Recognition of a bacterial heme-binding protein by a nanobody

The surface covered by this nanobody lies on a heme-binding protein from the Terrabacteria group. It is assembled from helices, a strand and neighbouring loops, and it mixes nonpolar side chains with acidic ones.

Target sequence, possibly one domain of the protein: MQSGDRSTILLEEAQAVIQAAMEKAREIGQPMNVAVVDNGRDLKAFARMEDAWLGSINIAVDKAFTSASFLMPTQELAEMTQPGQPLYGLETTNEGRVINFAGGIPLMRGEEVAGAVGVSGGTVDQDQEVAEAGAAAF

Starting nanobody sequence: QVQLVESGGGLVQAGGSLRLSCAASGITSRINSMAWYRQDPGKQRALVARIFRSGITYYDDSVKGRFTISRDNAKNTVHLQMNSLKPEDTAVYYCNARGPLNIDDYWGQGTQVTVSS

The predicted pose of the binder on its target:
Amino acid sequence: MQSGDRSTILLEEAQAVIQAAMEKAREIGQPMNVAVVDNGRDLKAFARMEDAWLGSINIAVDKAFTSASFLMPTQELAEMTQPGQPLYGLETTNEGRVINFAGGIPLMRGEEVAGAVGVSGGTVDQDQEVAEAGAAAF
Amino acid sequence: QVQLVESGGGLVQAGGSLRLSCAASGITSRINSMAWYRQDPGKQRALVARIFRSGITYYDDSVKGRFTISRDNAKNTVHLQMNSLKPEDTAVYYCNARGPLNIDDYWGQGTQVTVSS
């Protein structure tokens, strides 16, 4: 039985997520930064593909951080954080690390967040597609 | 007031299929995710599947490949297609909906699924 089992993502699992994400990125022709954080929101694994934007490194990490923090894909925050919406201003919290556009996805083990994956380097739709491919390997 | 109404439960033979449906009414705010939970006698409710507004899904390992969750965002409905049913799938199934940041947590009344040998 799983007595003493930890819910947080293992390194091997994080590496599998990253590999699947990079395979999708190659298929669509868009170099990406791919980050996986654990259930404590700390970086577990990271890969920067050749030619991926340097400015997207921290965005990928913070998409993963955001997803693990709010237990939802970062895409879900986009509408709620617009002017006039209930969570307008959310991105200024958490020391400015909240990313409110697509590309971050929680990695769930049942109801528990084991970690999250964040992808950045292309359009937000490309980032999301790559993140979904990575998450599917979890 | 928000109400979730389940339908589609019943008795089915092992190997058969059922499709559960849940409609949410009285919604005044966005529903970020919808889910199906099951409850066995004497146990806490356990997640079976969840779907976010974006279409991203999560499944319990015991149902992967057999169950498919889907939602219609415009109608605030969620469905669970249950294929290749086994006797151990017998339980009361509950619809769940969550609003922004999990502050609003709504539950249906439950629908019985019974899978006979």

Every structure here is computed, and every change in binding comes from a model that scores predicted interfaces, with nothing measured. Numbering is sequential along each chain, without an antibody convention. All substitutions are in the binder, and each variant is made from and compared with the incumbent, the best design so far.

The first variant, Y58T, exchanges an aromatic ring in CDR2 for a short, branched alcohol. The model cannot place the starting design reliably, so Tyr58 has no known partners. By the score, the variant is inferior. It too lacks a dependable position, leaving no contacts to explain the decline.

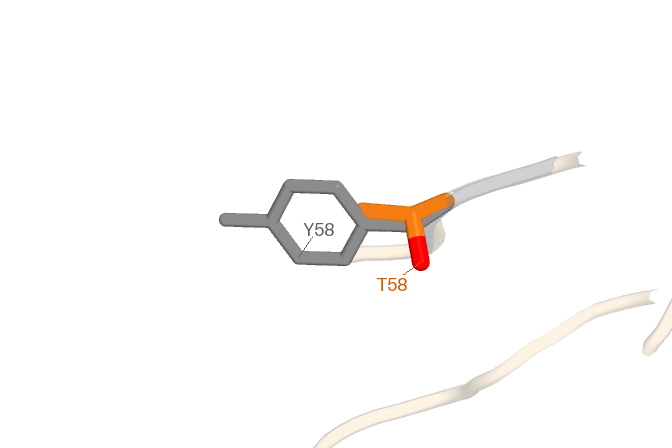
Y58T, with the old binder laid onto the new pose and the old side chain gray and the new orange; target residues, blue in these close-ups, are too distant to appear. These views use one predicted model apiece and draw its polar contacts as dashes; the text counts only contacts that most of the models share.

R53K/P100R changes the basic group at a CDR2 position and replaces a rigid CDR3 proline with a long, charged side chain. Neither old residue has assignable contacts. This pair is inferior by the score, and with the complex still uncertain, the cause is unknown.

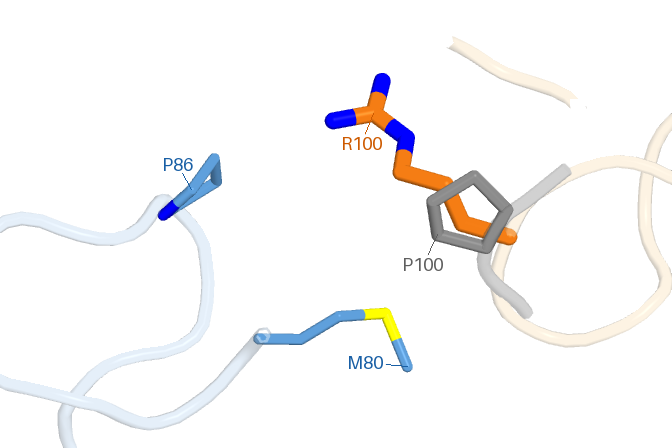
P100R with the target's Met80 and Pro86.

F52Y/R98K/L101T adds a hydroxyl in CDR2 and, in CDR3, shortens a basic residue and makes a nonpolar one polar. What the old residues touch is again unknown. The score ranks the variant inferior. No trustworthy interface emerges to account for this, and the starting design remains the incumbent.

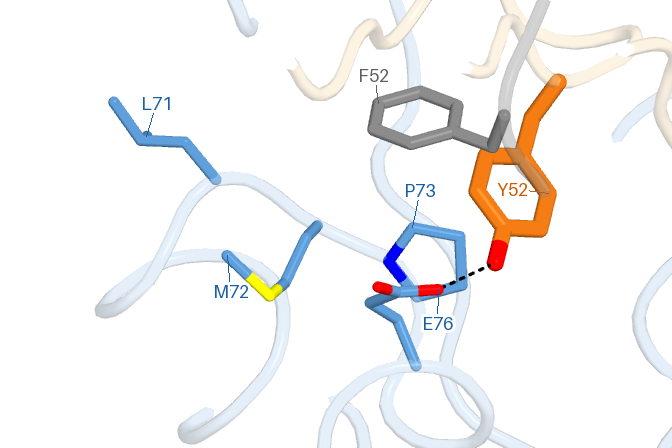
F52Y with the target's Leu71, Met72, Pro73 and Glu76.

S54G/P100L removes a side chain in CDR2 and exchanges the CDR3 proline for leucine, again at positions without established partners. The variant is superior by the score and becomes the incumbent. A defined complex appears, with the backbone of Gly54 hydrogen-bonded to the target's Glu76 and Leu100 resting against the target's Met80 and Pro86. Glycine may let the loop approach the acid closely, while leucine supplies a nonpolar surface, but the contribution of each cannot be separated.

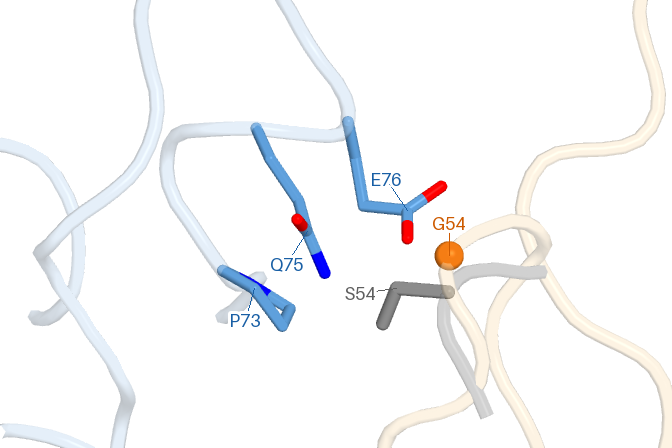
S54G with the target's Pro73, Gln75 and Glu76.

F52Y/G54S alters Phe52, which lies against the target's Met72, Pro73 and Glu76, and Gly54, whose backbone bonds to Glu76. The result is far inferior by the score, and the model no longer settles on a complex. Either added group could crowd the approach to Glu76, although losing the arrangement on restoring serine fits a role for glycine.

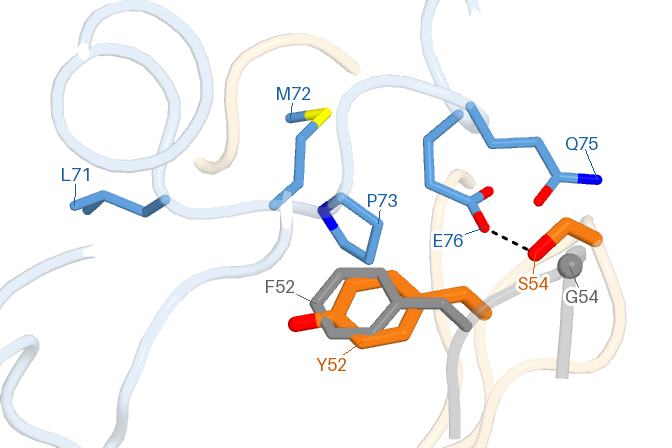
F52Y/G54S with the target's Met72, Pro73, Gln75 and Glu76.

I56Y enlarges a CDR2 residue that touches the target's Pro73 and Glu132. By the score it is far superior, and it becomes the incumbent. Tyr56 keeps those partners and also reaches Ile105 on the target's strand. Nearby, the binder's Tyr58 trades a hydrogen bond to the backbone of the target's Pro106 for one to that of Gly110. The gain belongs to this single substitution, probably because a broad ring spans the surface between loop, strand and helix better than isoleucine does.

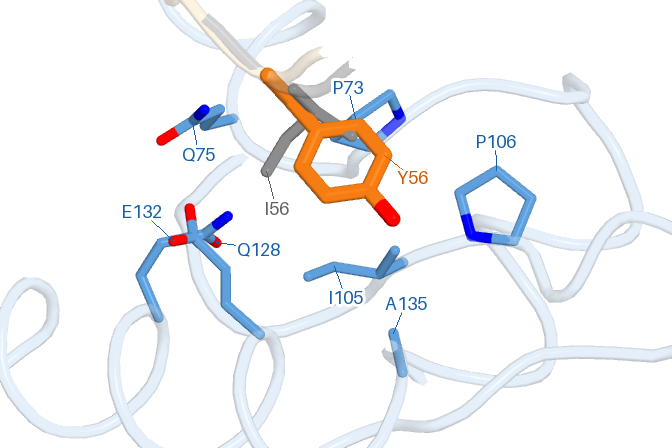
I56Y with the target's Pro73, Ile105, Pro106 and Glu132.

F52V/R53K shrinks Phe52, still against the target's Met72, Pro73 and Glu76, and replaces Arg53, which bonds to Glu76 through its backbone. This variant proves far inferior by the score and cannot be placed reliably. Lysine preserves both the charge and the backbone groups, so the missing ring is the likelier cause, though neither change is tested alone.

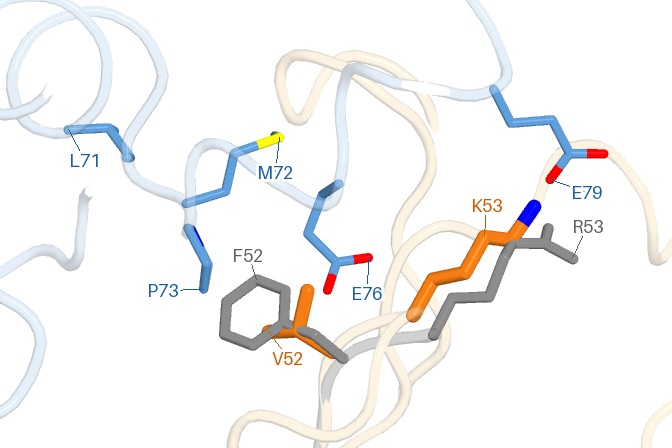
F52V/R53K, laid onto the earlier design's pose, with the target's Met72, Pro73, Glu76 and Glu79.

F52S/R98S/L101I replaces the same ring along with Arg98, which only grazes the target's Glu111, and Leu101, which meets its Phe70 and Leu87. The score judges the combination far inferior. The defined complex disappears, plausibly because serine cannot cover the surface beneath Phe52, though the lost charge and shifted branching in CDR3 may also matter.

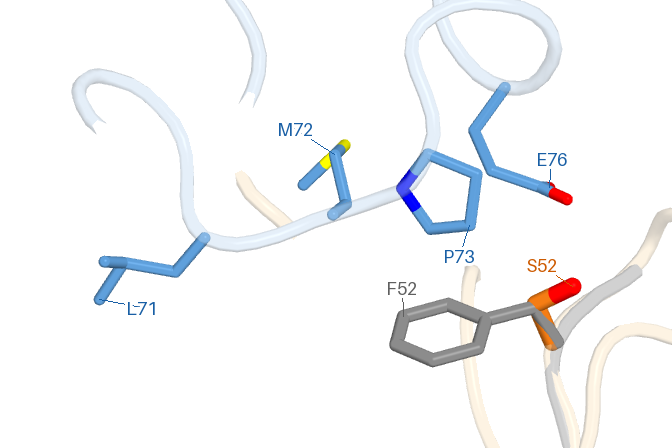
F52S, laid onto the earlier design's pose, with the target's Leu71, Met72, Pro73 and Glu76.

R30P/Y56S/L101W touches every CDR. On the target, Arg30 of CDR1 contacts Pro86, Tyr56 covers Pro73, Ile105 and Glu132, and Leu101 meets Phe70 and Leu87. The variant is far inferior by the score. Pro30 makes no lasting contact, while Trp101 keeps the leucine's partners. Ser56 stays against Pro73 and hydrogen-bonds to the target's Gln75 and Glu76, and the backbone of the binder's Gly55 also bonds to Glu76. However, Ile105 and Glu132 lose their contact with position 56, and Tyr58 loses its bond to the target's Gly110. The new polar contacts apparently do not repay these losses, as expected when hydrogen bonds must compete with water.

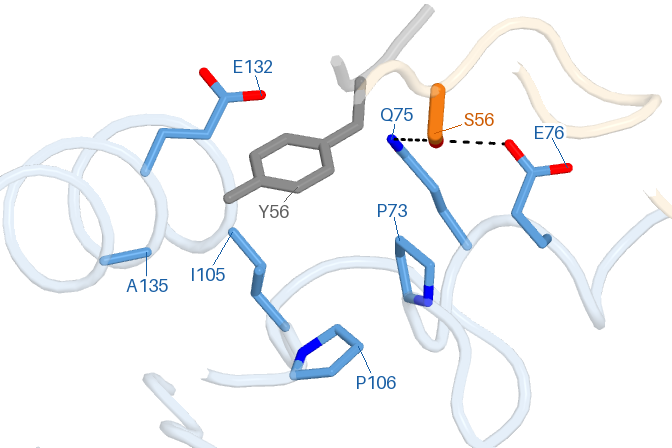
Y56S with the target's Pro73, Gln75, Glu76, Ile105 and Glu132.

Y58L/L101S replaces Tyr58, which lies on the target's Met108 and Gly110 and bonds to the Gly110 backbone, and Leu101, the neighbour of its Phe70 and Leu87. By the score the pair is far inferior, and its placement becomes uncertain. Leucine has no hydroxyl to offer and serine has little nonpolar surface, so both regions may be weakened at once.

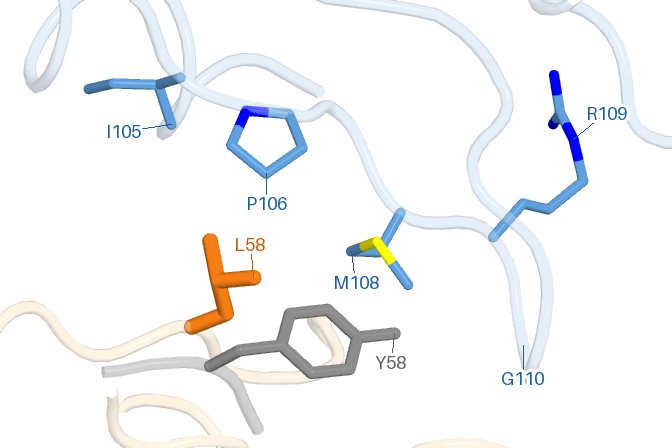
Y58L with the target's Pro106, Met108, Arg109 and Gly110.

R53I/Y56I/D105E changes Arg53, backbone-bonded to the target's Glu76, and Tyr56, over its Pro73, Ile105 and Glu132, as well as the binder's Asp105 in CDR3, which has no consistent partner. The variant comes out far inferior by the score, without a credible complex. Undoing the tyrosine is probably costly, and losing a positive charge near an acidic helix may add to that.

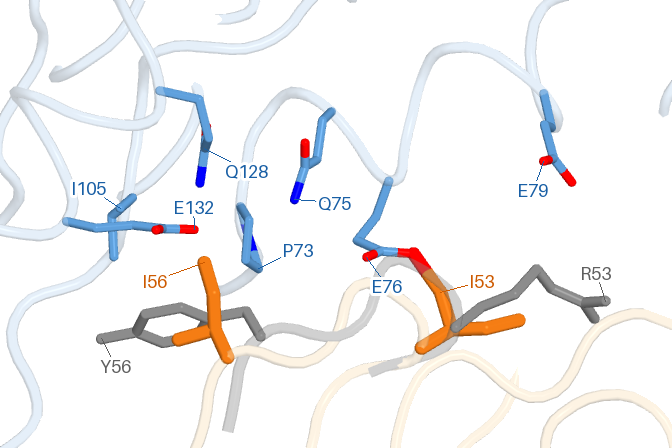
R53I/Y56I with the target's Pro73, Glu76, Glu79, Ile105 and Glu132.

Y56I/L100P/L101I removes that tyrosine together with Leu100, now against the target's Met72, Met80 and Leu87, and Leu101, against its Phe70 and Leu87. The score finds it far inferior, and the model cannot position it with confidence. Positions 56 and 100 both return to their starting residues, which likely erodes nonpolar contact in CDR2 and CDR3 together.

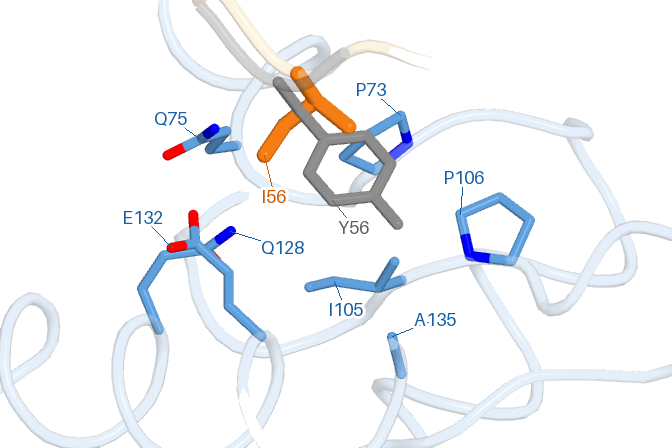
Y56I with the target's Pro73, Ile105, Pro106 and Glu132.

F52W/L101W/I103P enlarges Phe52, on the target's Met72, Pro73 and Glu76, and Leu101, on its Phe70 and Leu87, and replaces Ile103, a CDR3 residue with no persistent contact. This variant is superior by the score and takes over as incumbent. Trp52 keeps Pro73 and Glu76 but gives up Met72, Trp101 extends to the target's Leu90, and Pro103 makes no regular contact. Wider nonpolar coverage and a stiffer loop are plausible reasons, though no substitution can be credited alone. Its presence here suggests that Trp101 was not the main liability in R30P/Y56S/L101W.

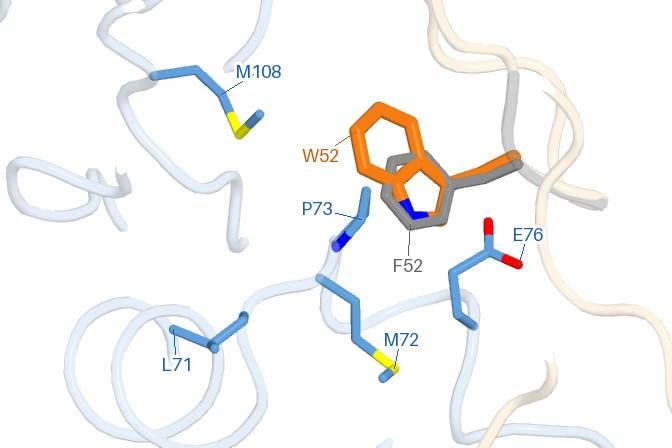
F52W with the target's Met72, Pro73, Glu76 and Met108.

G54I/Y58D/R98K alters Gly54, bonded to the target's Glu76, Tyr58, engaged with its Met108 and Gly110, and Arg98, which now forms a salt bridge with its Glu111. The outcome is far inferior by the score, with no dependable complex. Isoleucine may obstruct the backbone's approach, aspartate puts a negative charge near Glu111, and lysine may not reproduce the arginine's geometry.

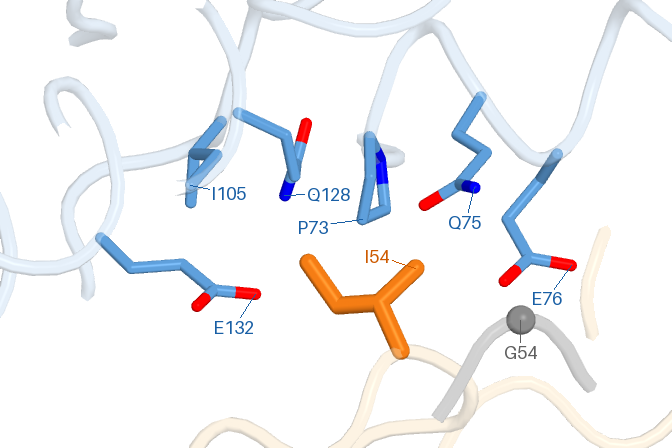
G54I with the target's Pro73, Gln75 and Glu76.

Y56I/W101I puts isoleucine in place of Tyr56, over the target's Pro73, Ile105 and Glu132, and of Trp101, against its Phe70, Leu87 and Leu90. By the score, this variant is far inferior. The complex stays defined, but Ile56 no longer reaches Ile105, and Ile101 keeps Leu87 while exchanging Phe70 and Leu90 for the target's Met80 and Pro86. Nonpolar character alone seems insufficient without suitable reach and shape.

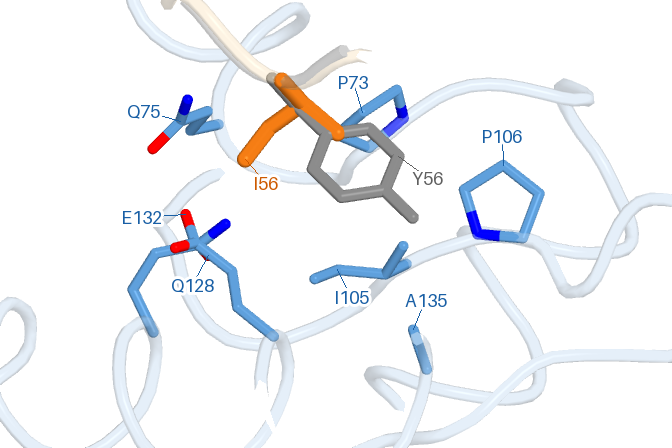
Y56I with the target's Pro73, Gln75, Ile105 and Glu132.

The best design overall carries F52W/S54G/I56Y/P100L/L101W/I103P. It is far superior to the start by the score, although its predicted interface is only moderately confident.

Final nanobody sequence: QVQLVESGGGLVQAGGSLRLSCAASGITSRINSMAWYRQDPGKQRALVARIWRGGYTYYDDSVKGRFTISRDNAKNTVHLQMNSLKPEDTAVYYCNARGLWNPDDYWGQGTQVTVSS

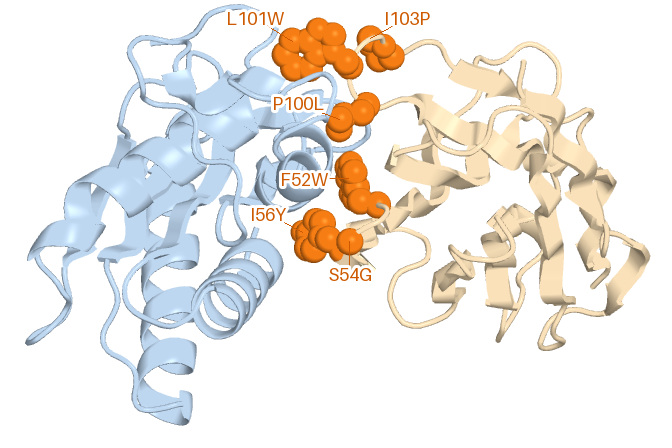
The whole final complex, with the target pale blue, the binder pale orange and side chains that differ from the start as orange spheres.

The predictions favor a binder that lays broad nonpolar side chains across this target and secures them with polar contacts. In CDR2, they favor tryptophan or phenylalanine at 52 against the target's Pro73 and Glu76, with the backbones of Arg53 and Gly54 bonded to Glu76. Tyrosine at 56, reaching the target's Ile105, has the clearest support, and Tyr58 pairs contact on the target's Met108 with a hydrogen bond to its Gly110 backbone. In CDR3, Leu100 covers the target's Met72 and Met80, and Trp101 its Phe70, Leu87 and Leu90. The target's Glu111 is met by a salt bridge from Arg98 and a hydrogen bond from the framework's Tyr37.

The predictions disfavor smaller replacements for the rings at 52, 56 and 58, tyrosine at 52, a side chain at 54, proline at 100, and isoleucine or small polar residues at 101. Most of these cautions rest on combined substitutions, so they are less certain than the preference for Tyr56.